# Design review: a minibinder against reactive intermediate/imine deaminase from *Salmonella*

Target, reactive intermediate/imine deaminase (the sequence may be one domain of it): MNVIINSPDAPAAVGPYVQAVKANGFIFVSGCIPLEPETNTLCPGGIKEQTRRVMMNLQAVLNADGLKFSHIVKTTCFIRDMNEFPEFNEVYESFFNGQFPARSCIEVCRLPRDALVEIEAIVSQ

Starting design, a 92-residue minibinder: EKYTLDVDSFSNLEGATLTVTDKKGKSKTLKVSPADIEEVGRYSIVSIEKDKRRYTVYLDKKTKKAWVLASAVRPDGRTKAIGSGKVTVRRR

In silico complex, binder last:
């Protein structure tokens, strides 16, 4: 039985997806993009501002099920410009306490809403 | 709205206060208790609920910058995001 996770403190799902699904002891979190939760509009600013918004949106989804960043086992990160990887990485790192999940990070041609970053996560616990 | 977080220590937010000031200059002050605080990496996250509102503040302990999400709280406990922004941080 799959359980839908929905946080009102993260951007509402506005398409054929949910924020996260819990199944067989894992939680699969849809790619978070840097939308402001109250307006569902793109967070202004560059890669640092947008990465922070994504991580805060991700934190809100985890919190809806009592989960923490330490429960994340895998992230997949999509960024628009690999030259910005150091700045992305600095903000991403700041949400972990020295223990990091497995990660892929790739450069993509375009993200929804022309976002600079999108992160999806697989969570266990 | 404008948000100010007054702290005694960045390593322990117990006793910190969040002041919420509306555009007319009227303020209310909310006190942080230990139960309101969660540590997430470099951030201290403070969640305070009062008067049908919930304020979630993310304080970066390295840069001393902070951000807030304000939500309306319904009687059934469900929330709706109603605002966000930067928080002015001051040490007492």
């Amino acid at each position: 039985m799959n359980v839908i996770i929905n946080s009102p403190d993260a951007p509402a799902a506005v398409g054929p997806y949910v924020q996260a699904v819990k199944a067989n002891g894992f939680i699969f979190v849809s790619g978070c993009i840097p939308l402001e939760p109250e307006t569902n509009t793109l967070c202004p600013g560059g890669i640092k501002e947008q990465t922070r918004r994504v991580m805060m949106n991700l934190q809100a989804v985890l919190n809806a099920d009592g989960l923490k960043f330490s429960h994340i086992v895998k992230t997949t990160c999509f960024i628009r410009d690999m030259n910005e990887f150091p700045e992305f990485n600095e903000v991403y790192e700041s949400f972990f306490n020295g223990q990091f999940p497995a990660r892929s990070c790739i450069e993509v041609c375009r993200l929804p809403r022309d976002a600079l970053v999108e992160i999806e996560a697989i969570v266990s616990q | 709205e404008k948000y100010t977080l007054d702290v005694d220590s960045f390593s322990n937010l117990e006793g910190a206060t969040l002041t919420v000031t509306d555009k007319k200059g009227k303020s209310k002050t909310l006190k942080v208790s230990p139960a309101d605080i969660e540590e997430v990496g470099r951030y201290s996250i403070v969640s305070i609920e009062k008067d049908k509102r919930r304020y979630t503040v993310y304080l970066d302990k390295k840069t001393k910058k902070a951000w807030v999400l304000a939500s309306a709280v319904r009687p059934d406990g469900r929330t709706k995001a109603i605002g966000s922004g930067k928080v002015t941080v001051r040490r007492r």

The structures and the binding effects described here were all computed from structure-based models; none of them was measured.

## 1. Arg42 to His, Ala72 to Lys and Ala81 to Pro

The model said that Arg42 to His, Ala72 to Lys and Ala81 to Pro, made together, weakened the interface with the target. The best design so far remained the starting design.

Arg42 sat in a loop of the binder, where its backbone hydrogen-bonded to the backbone of the target's Ser94 and its side chain rested against the same residue. Ala81, on strand 8, lay against the target's Pro37 and Glu38. Ala72, on strand 7, had no lasting contact with the target. The model could not place the triple mutant reliably, so its new contacts cannot be read. Proline generally fits poorly within a strand, which makes Ala81 to Pro a reasonable suspect, but this round did not separate the three mutations.

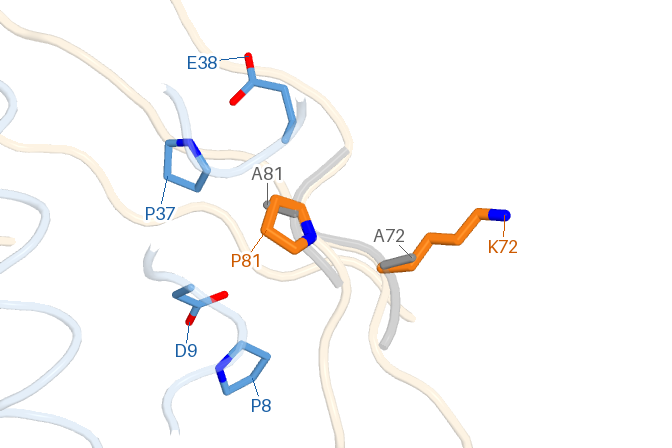
Close-up of Ala81 to Pro and Ala72 to Lys, with the old side chains in gray, the new ones in orange and the target's Pro8, Asp9, Pro37 and Glu38 in blue. Dashes in these pictures mark polar contacts in a single prediction; only those that persist from model to model count as bonds in the text.

## 2. Tyr43 to Trp

Binding verdict from the model, Tyr43 to Trp in the binder: greatly improved. The mutation was carried forward, and this became the best design so far.

Position 43 is on strand 5. Tyr43 had lain against the target's Ser94 and Phe95. Trp43 kept both contacts, reached the target's Arg52 as well, and formed a hydrogen bond to Ser94. Nearby, the binder's Arg42 gained a salt bridge with the target's Glu90. The likely reason is size: tryptophan offers a larger aromatic surface than tyrosine, and it can still take part in a hydrogen bond.

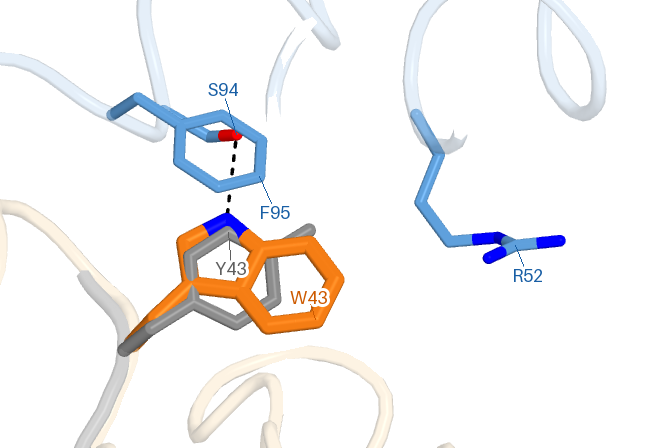
Close-up of Tyr43 to Trp with the target's Arg52, Ser94 and Phe95.

## 3. Tyr58 to His, Gly83 to Ser and Ser84 to Glu

Within the binder, the combined Tyr58 to His, Gly83 to Ser and Ser84 to Glu change sharply decreased its predicted affinity for the target. None of the three was kept.

On strand 6, Tyr58 had rested against the target's Met56 and hydrogen-bonded to Gln59. On strand 8, Ser84 had hydrogen-bonded to the target's Glu36 and Glu38, with its backbone also bonding to Glu38, while Gly83 only grazed Glu38. The mutant had no dependable predicted placement. Glu84 would have brought a negative charge towards two target glutamates, so repulsion may have contributed, though the round could not assign the loss to any one mutation.

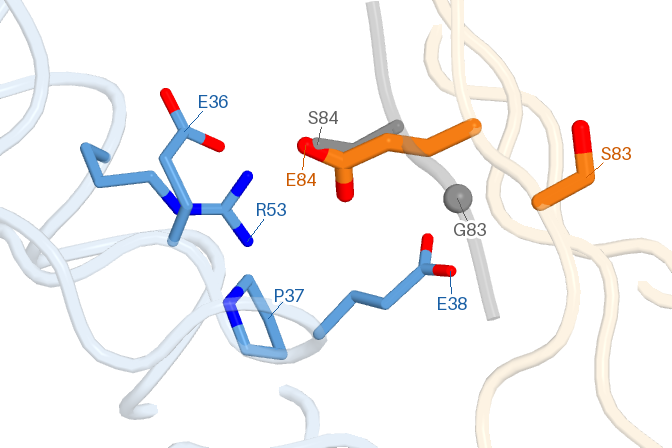
Close-up of Ser84 to Glu and Gly83 to Ser with the target's Glu36, Pro37, Glu38 and Arg53.

## 4. Trp67 to Leu

Trp67 to Leu was expected to weaken the complex with the target, and by a large margin. Trp67 stayed in the best design so far.

This strand 7 residue had lain against the target's Arg52. With leucine in its place, the model no longer gave a trustworthy pose, so there was no new contact to compare. Because this was a single mutation, the predicted loss belongs to it. Leucine is nonpolar too, but smaller and not aromatic, which suggests that the broad ring system of tryptophan mattered here.

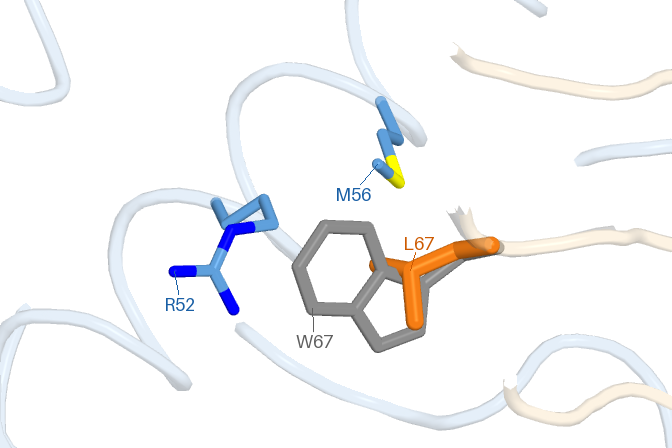
Close-up of Trp67 to Leu with the target's Arg52 and Met56.

## 5. Trp43 to Lys, Tyr58 to Met and Thr79 to Asn

The model said that Trp43 to Lys, Tyr58 to Met and Thr79 to Asn together greatly weakened the interface with the target. The best design so far was unchanged.

Trp43 had been in contact with the target's Arg52, Ser94 and Phe95 and had hydrogen-bonded to Ser94. Tyr58 had touched Met56 and hydrogen-bonded to Gln59. Thr79, on strand 8, made only slight contact with the target's Pro8 and Asp9. No reliable arrangement emerged for the mutant. Lys43 would have replaced an aromatic surface with a positive charge near the target's Arg52, a plausible cost, but the three effects could not be told apart.

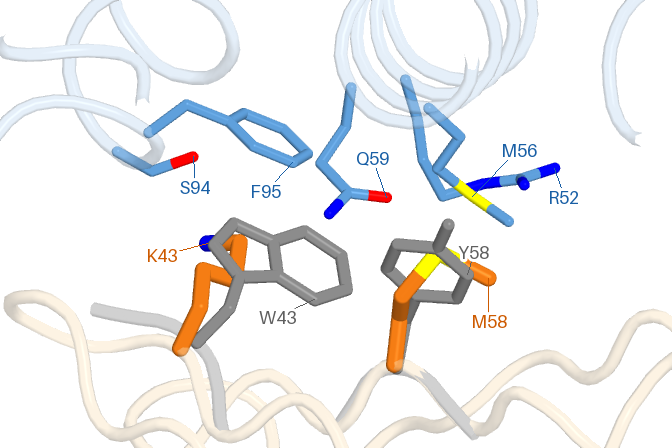
Close-up of Trp43 to Lys and Tyr58 to Met, laid onto the earlier design's pose, with the target's Arg52, Met56, Gln59, Ser94 and Phe95.

## 6. Arg42 to Tyr, Tyr58 to His and Lys80 to Tyr

Binding verdict from the model, Arg42 to Tyr, Tyr58 to His and Lys80 to Tyr in the binder: much worsened. All three were dropped.

At this stage Arg42 formed a salt bridge with the target's Glu90, besides its backbone hydrogen bond and side-chain contact with Ser94. Tyr58 still met Met56 and Gln59, and Lys80, on strand 8, came only lightly up to Pro8. The predicted pose of the mutant was too uncertain to interpret. Tyr42 could not have kept the salt bridge, since tyrosine lacks arginine's positive charge, but whether that drove the result is unknown.

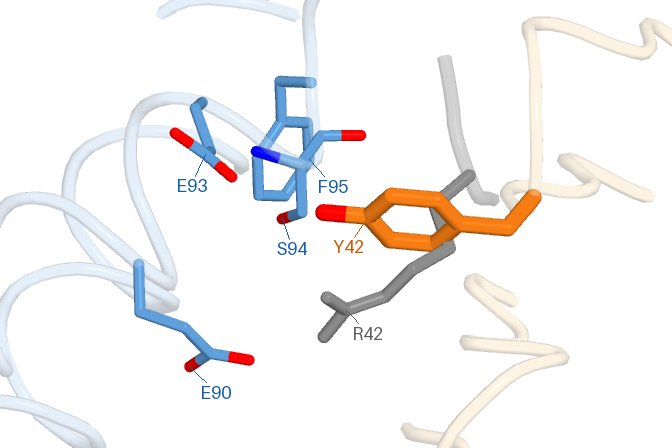
Close-up of Arg42 to Tyr, laid onto the earlier design's pose, with the target's Glu90, Glu93, Ser94 and Phe95.

## 7. Trp43 to Phe

Within the binder, the Trp43 to Phe change decreased its predicted affinity for the target. Trp43 was retained.

Phe43 was placed with confidence and stayed against the target's Ser94 and Phe95, but it lost the contact with Arg52 and the hydrogen bond to Ser94. The salt bridge between the binder's Arg42 and the target's Glu90 also disappeared. Phenylalanine is aromatic but smaller, and its side chain has no polar group, which probably explains why it was a poorer substitute.

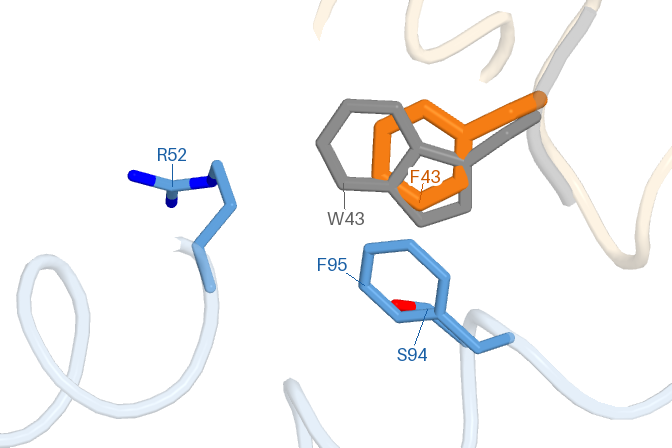
Close-up of Trp43 to Phe with the target's Arg52, Ser94 and Phe95.

## 8. Pro34 to Ala, Val40 to Ala and Ser84 to Thr

Pro34 to Ala, Val40 to Ala and Ser84 to Thr together were expected to strengthen the complex with the target. All three were carried forward in the new best design so far.

Position 34, in a loop, had no lasting target contact before or after. On strand 4, Val40 had touched the target's Phe69 and Phe95, and Ala40 kept only Phe69. Thr84 preserved the hydrogen bonds of Ser84 and added contact with Pro37 and Glu38. Trp43 now also reached Met56. Against this, two salt bridges were lost: the binder's Glu38 with the target's Lys68, and Arg42 with Glu90. Threonine's extra nonpolar surface may have helped, but no single mutation can take the credit.

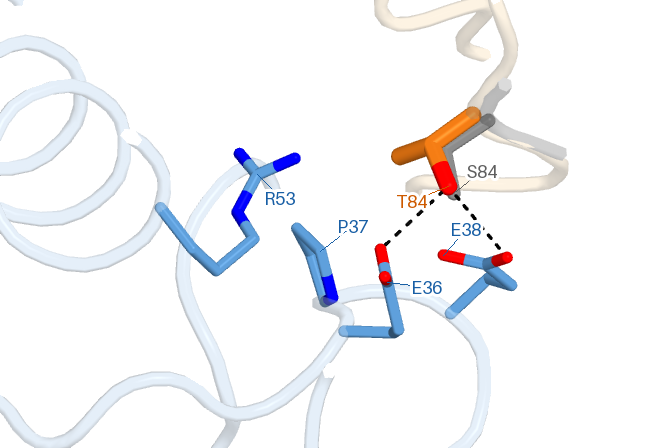
Close-up of Ser84 to Thr with the target's Glu36, Pro37, Glu38 and Arg53.

## 9. Ile82 to Val

The model said that Ile82 to Val left the interface with the target essentially intact. With no clear gain, Ile82 stayed.

This strand 8 residue made only marginal contact with the target's Glu38, and valine did the same. Elsewhere, the binder's Glu38 settled against the target's Lys68, without a visible benefit. The two side chains are both nonpolar and close in size, which fits the small effect.

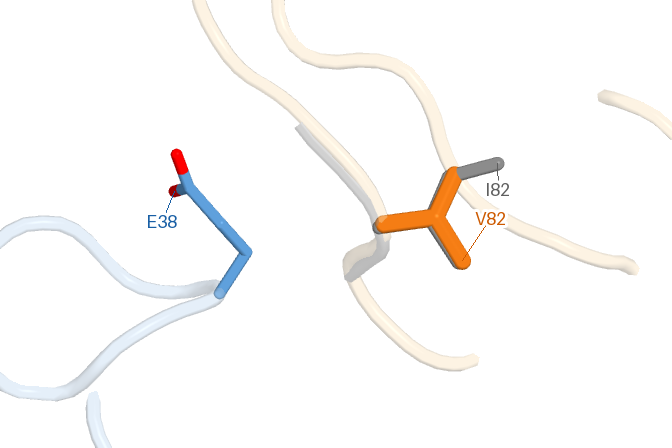
Close-up of Ile82 to Val with the target's Glu38.

## 10. Glu38 to Ala, Arg42 to His and Trp43 to Lys

Binding verdict from the model, Glu38 to Ala, Arg42 to His and Trp43 to Lys in the binder: much worsened. The best design so far stood.

The binder's Glu38, on strand 4, had only weak contact with the target's Gln59 and Lys68. Arg42 held Ser94 through its backbone and side chain. Trp43 touched Arg52, Met56, Ser94 and Phe95 and hydrogen-bonded to Ser94. The model found no convincing placement for the mutant. Giving up the large aromatic at 43 for a charged lysine is the likeliest cost, although the other two mutations were never ruled out.

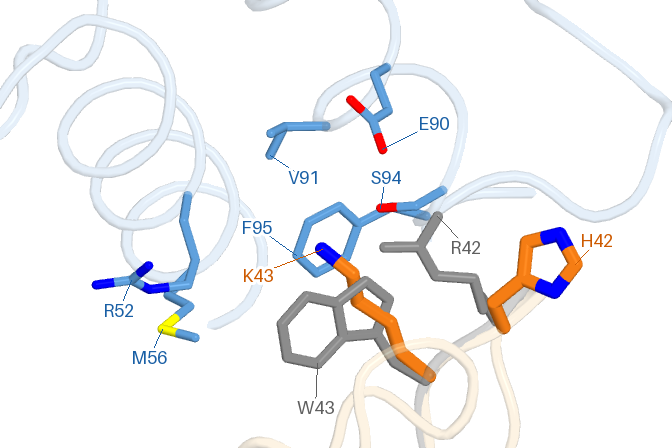
Close-up of Trp43 to Lys and Arg42 to His, laid onto the earlier design's pose, with the target's Arg52, Met56, Glu90, Val91, Ser94 and Phe95.

## 11. Ala40 to His, Trp43 to Thr and Gly83 to Asn

Within the binder, the combined Ala40 to His, Trp43 to Thr and Gly83 to Asn change greatly decreased its predicted affinity for the target. None was carried forward.

Ala40 had sat against the target's Phe69, Trp43 had kept its contacts with Arg52, Met56, Ser94 and Phe95, and Gly83 had only brushed Glu38. The mutant's pose was not reliable enough to show what replaced them. Threonine is far smaller than tryptophan and not aromatic, so it could hardly have covered the same surface; the share due to the other two remained open.

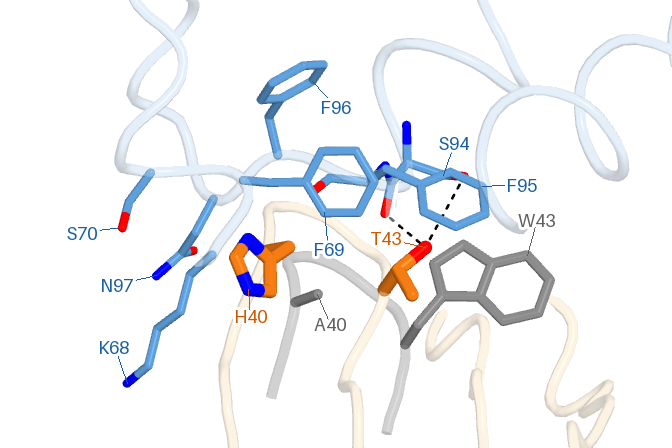
Close-up of Trp43 to Thr and Ala40 to His with the target's Lys68, Phe69, Ser70, Ser94, Phe95, Phe96 and Asn97.

## 12. Arg42 to Asn

Arg42 to Asn was expected to leave the complex with the target about unchanged. Arg42 remained in the best design so far.

Asn42 kept both the backbone-to-backbone hydrogen bond with the target's Ser94 and the contact against that residue. The salt bridge with Glu90 was already absent from this design, so removing the positive charge cost no listed contact. The backbone appears to do much of the work here.

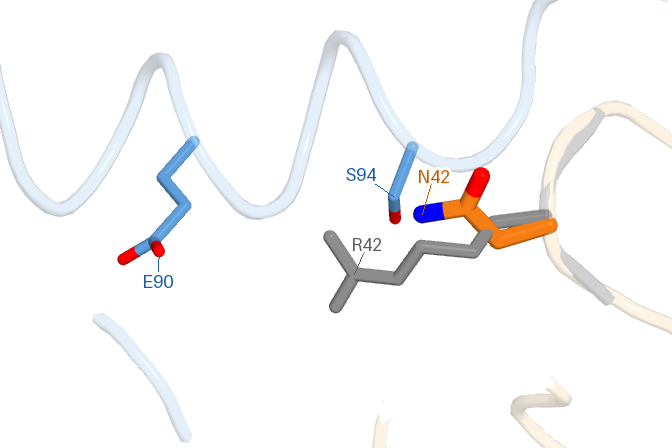
Close-up of Arg42 to Asn with the target's Glu90 and Ser94.

## 13. Ile45 to Phe, Arg78 to Lys and Lys80 to Asn

The model said that Ile45 to Phe, Arg78 to Lys and Lys80 to Asn together weakened the interface with the target. The earlier residues were kept.

On strand 5, Ile45 had lain against the target's Gln59; Phe45 kept that and added Phe69 and Phe95. Ala40 meanwhile lost its contact with Phe69. On strand 8, position 78 had no lasting target contact either way, and Asn80 touched Pro8 and Asp9 only slightly. The contacts do not explain the result: Phe45 gained more than Ala40 lost, yet the prediction was worse.

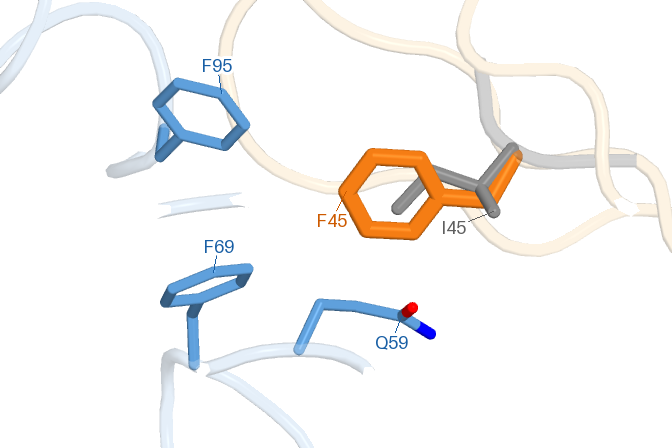
Close-up of Ile45 to Phe with the target's Gln59, Phe69 and Phe95.

## 14. Ser11 to Gln

Binding verdict from the model, Ser11 to Gln in the binder: about steady. Ser11 stayed.

This loop residue had no lasting contact with the target, and neither did its replacement. Both side chains are polar and uncharged, and a swap away from the interface would be expected to matter little.

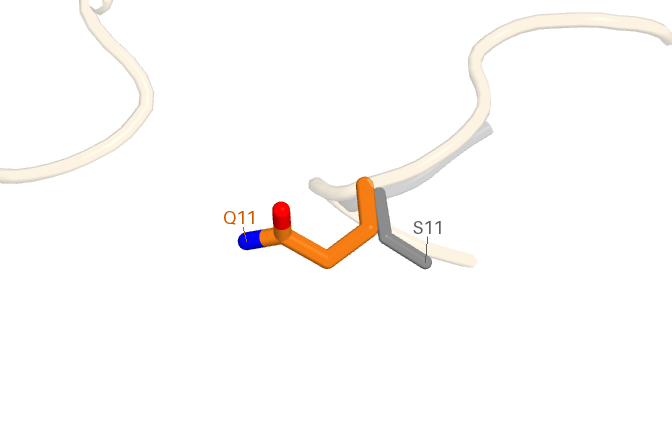
Close-up of Ser11 to Gln, with no target residue close enough to be drawn.

## 15. Arg54 to Lys

Within the binder, the Arg54 to Lys change did not appreciably alter its predicted affinity for the target. On its own, it was not adopted.

Arg54, on strand 6, formed a salt bridge with the target's Asp9, and Lys54 formed one too. Both side chains are long and positively charged, which probably accounts for the even result.

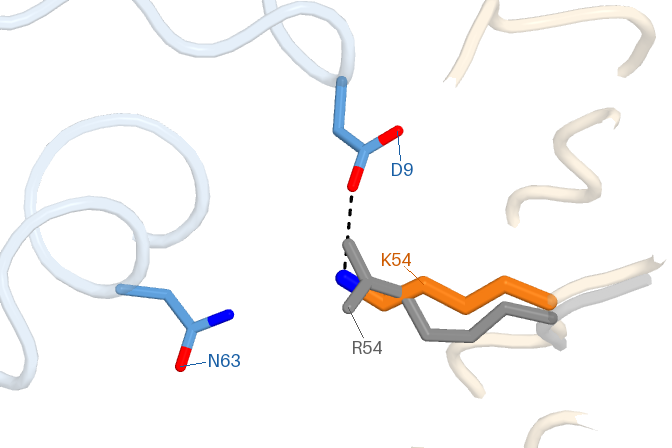
Close-up of Arg54 to Lys with the target's Asp9 and Asn63.

## 16. Glu49 to Gln, Arg54 to Lys and Thr79 to Trp

Glu49 to Gln, Arg54 to Lys and Thr79 to Trp together were expected to strengthen the complex with the target. All three were carried forward.

Position 49, on strand 5, had no lasting target contact before or after, and Lys54 kept the salt bridge with Asp9. Thr79 had hydrogen-bonded to Asp9; Trp79 gave that up and lay against Pro8 instead. Arg54 to Lys had been about neutral alone, so the gain probably came from elsewhere. A large aromatic against a proline is a favorable nonpolar pairing, which points to Trp79, but Glu49 to Gln was never tested separately.

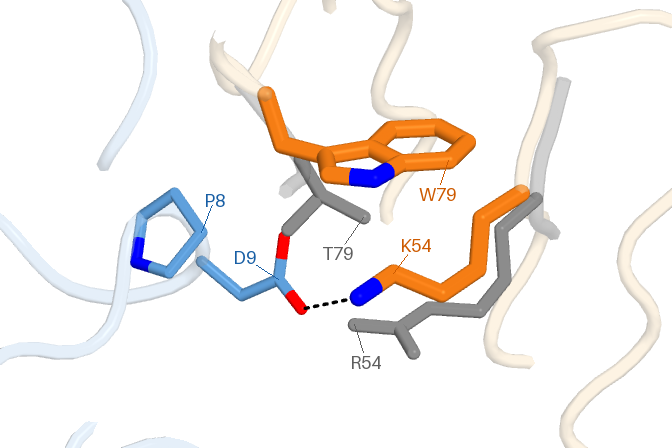
Close-up of Thr79 to Trp and Arg54 to Lys with the target's Pro8 and Asp9.

## The overall best design

The design from round 16 was the overall best, with a predicted affinity far better than that of the starting design. It carries Pro34 to Ala, Val40 to Ala, Tyr43 to Trp, Glu49 to Gln, Arg54 to Lys, Thr79 to Trp and Ser84 to Thr.

Final design: EKYTLDVDSFSNLEGATLTVTDKKGKSKTLKVSAADIEEAGRWSIVSIQKDKRKYTVYLDKKTKKAWVLASAVRPDGRWKAIGTGKVTVRRR

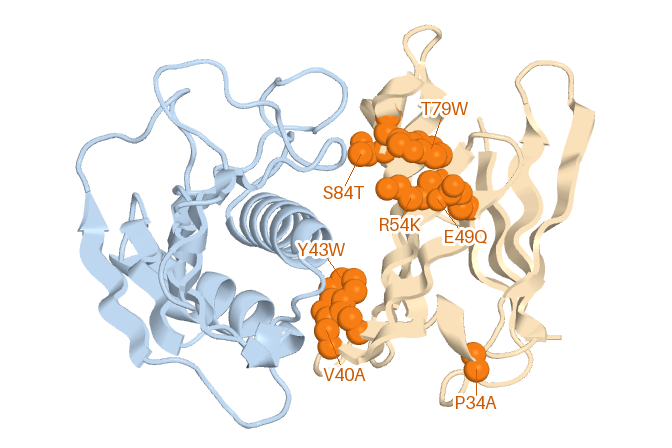
The whole final complex, with the target in pale blue, the binder in pale orange and the side chains that differ from the start as orange spheres.

## What this target wants from a binder

The predictions favor, above all, a large aromatic at position 43, set against the target's Arg52, Met56, Ser94 and Phe95. Tryptophan did better there than tyrosine or phenylalanine, and the groups that put lysine or threonine there fared far worse. Position 67 also favors tryptophan, against Arg52 and Met56; leucine was a poor replacement.

Position 54 wants a positive charge to pair with the target's Asp9, and arginine and lysine served about equally. Position 42 works mainly through its backbone at Ser94: asparagine was tolerated, while histidine and tyrosine appeared only in groups that did worse.

Other lessons are less certain. Tyr58, which meets Met56 and Gln59, looks worth keeping, since every group that replaced it did far worse. A small hydroxyl residue at 84 suits the target's Glu36 and Glu38, with threonine part of a successful group; glutamate there is best avoided. Tryptophan at 79, against Pro8, is promising but was not isolated. Alanine at 40 and 81 and isoleucine at 45 belong to the best design, and the groups that changed them from those residues did worse. Leu69 and Ser71, which meet Asp9, were never varied.

Away from these contacts, positions 11 and 82 tolerated similar residues, so changes there seem to offer little. The predictions advise against trading the central aromatics for small or charged side chains, and against adding negative charge beside the target's glutamates. They also caution that more contacts do not guarantee a better prediction, as the group containing Phe45 showed.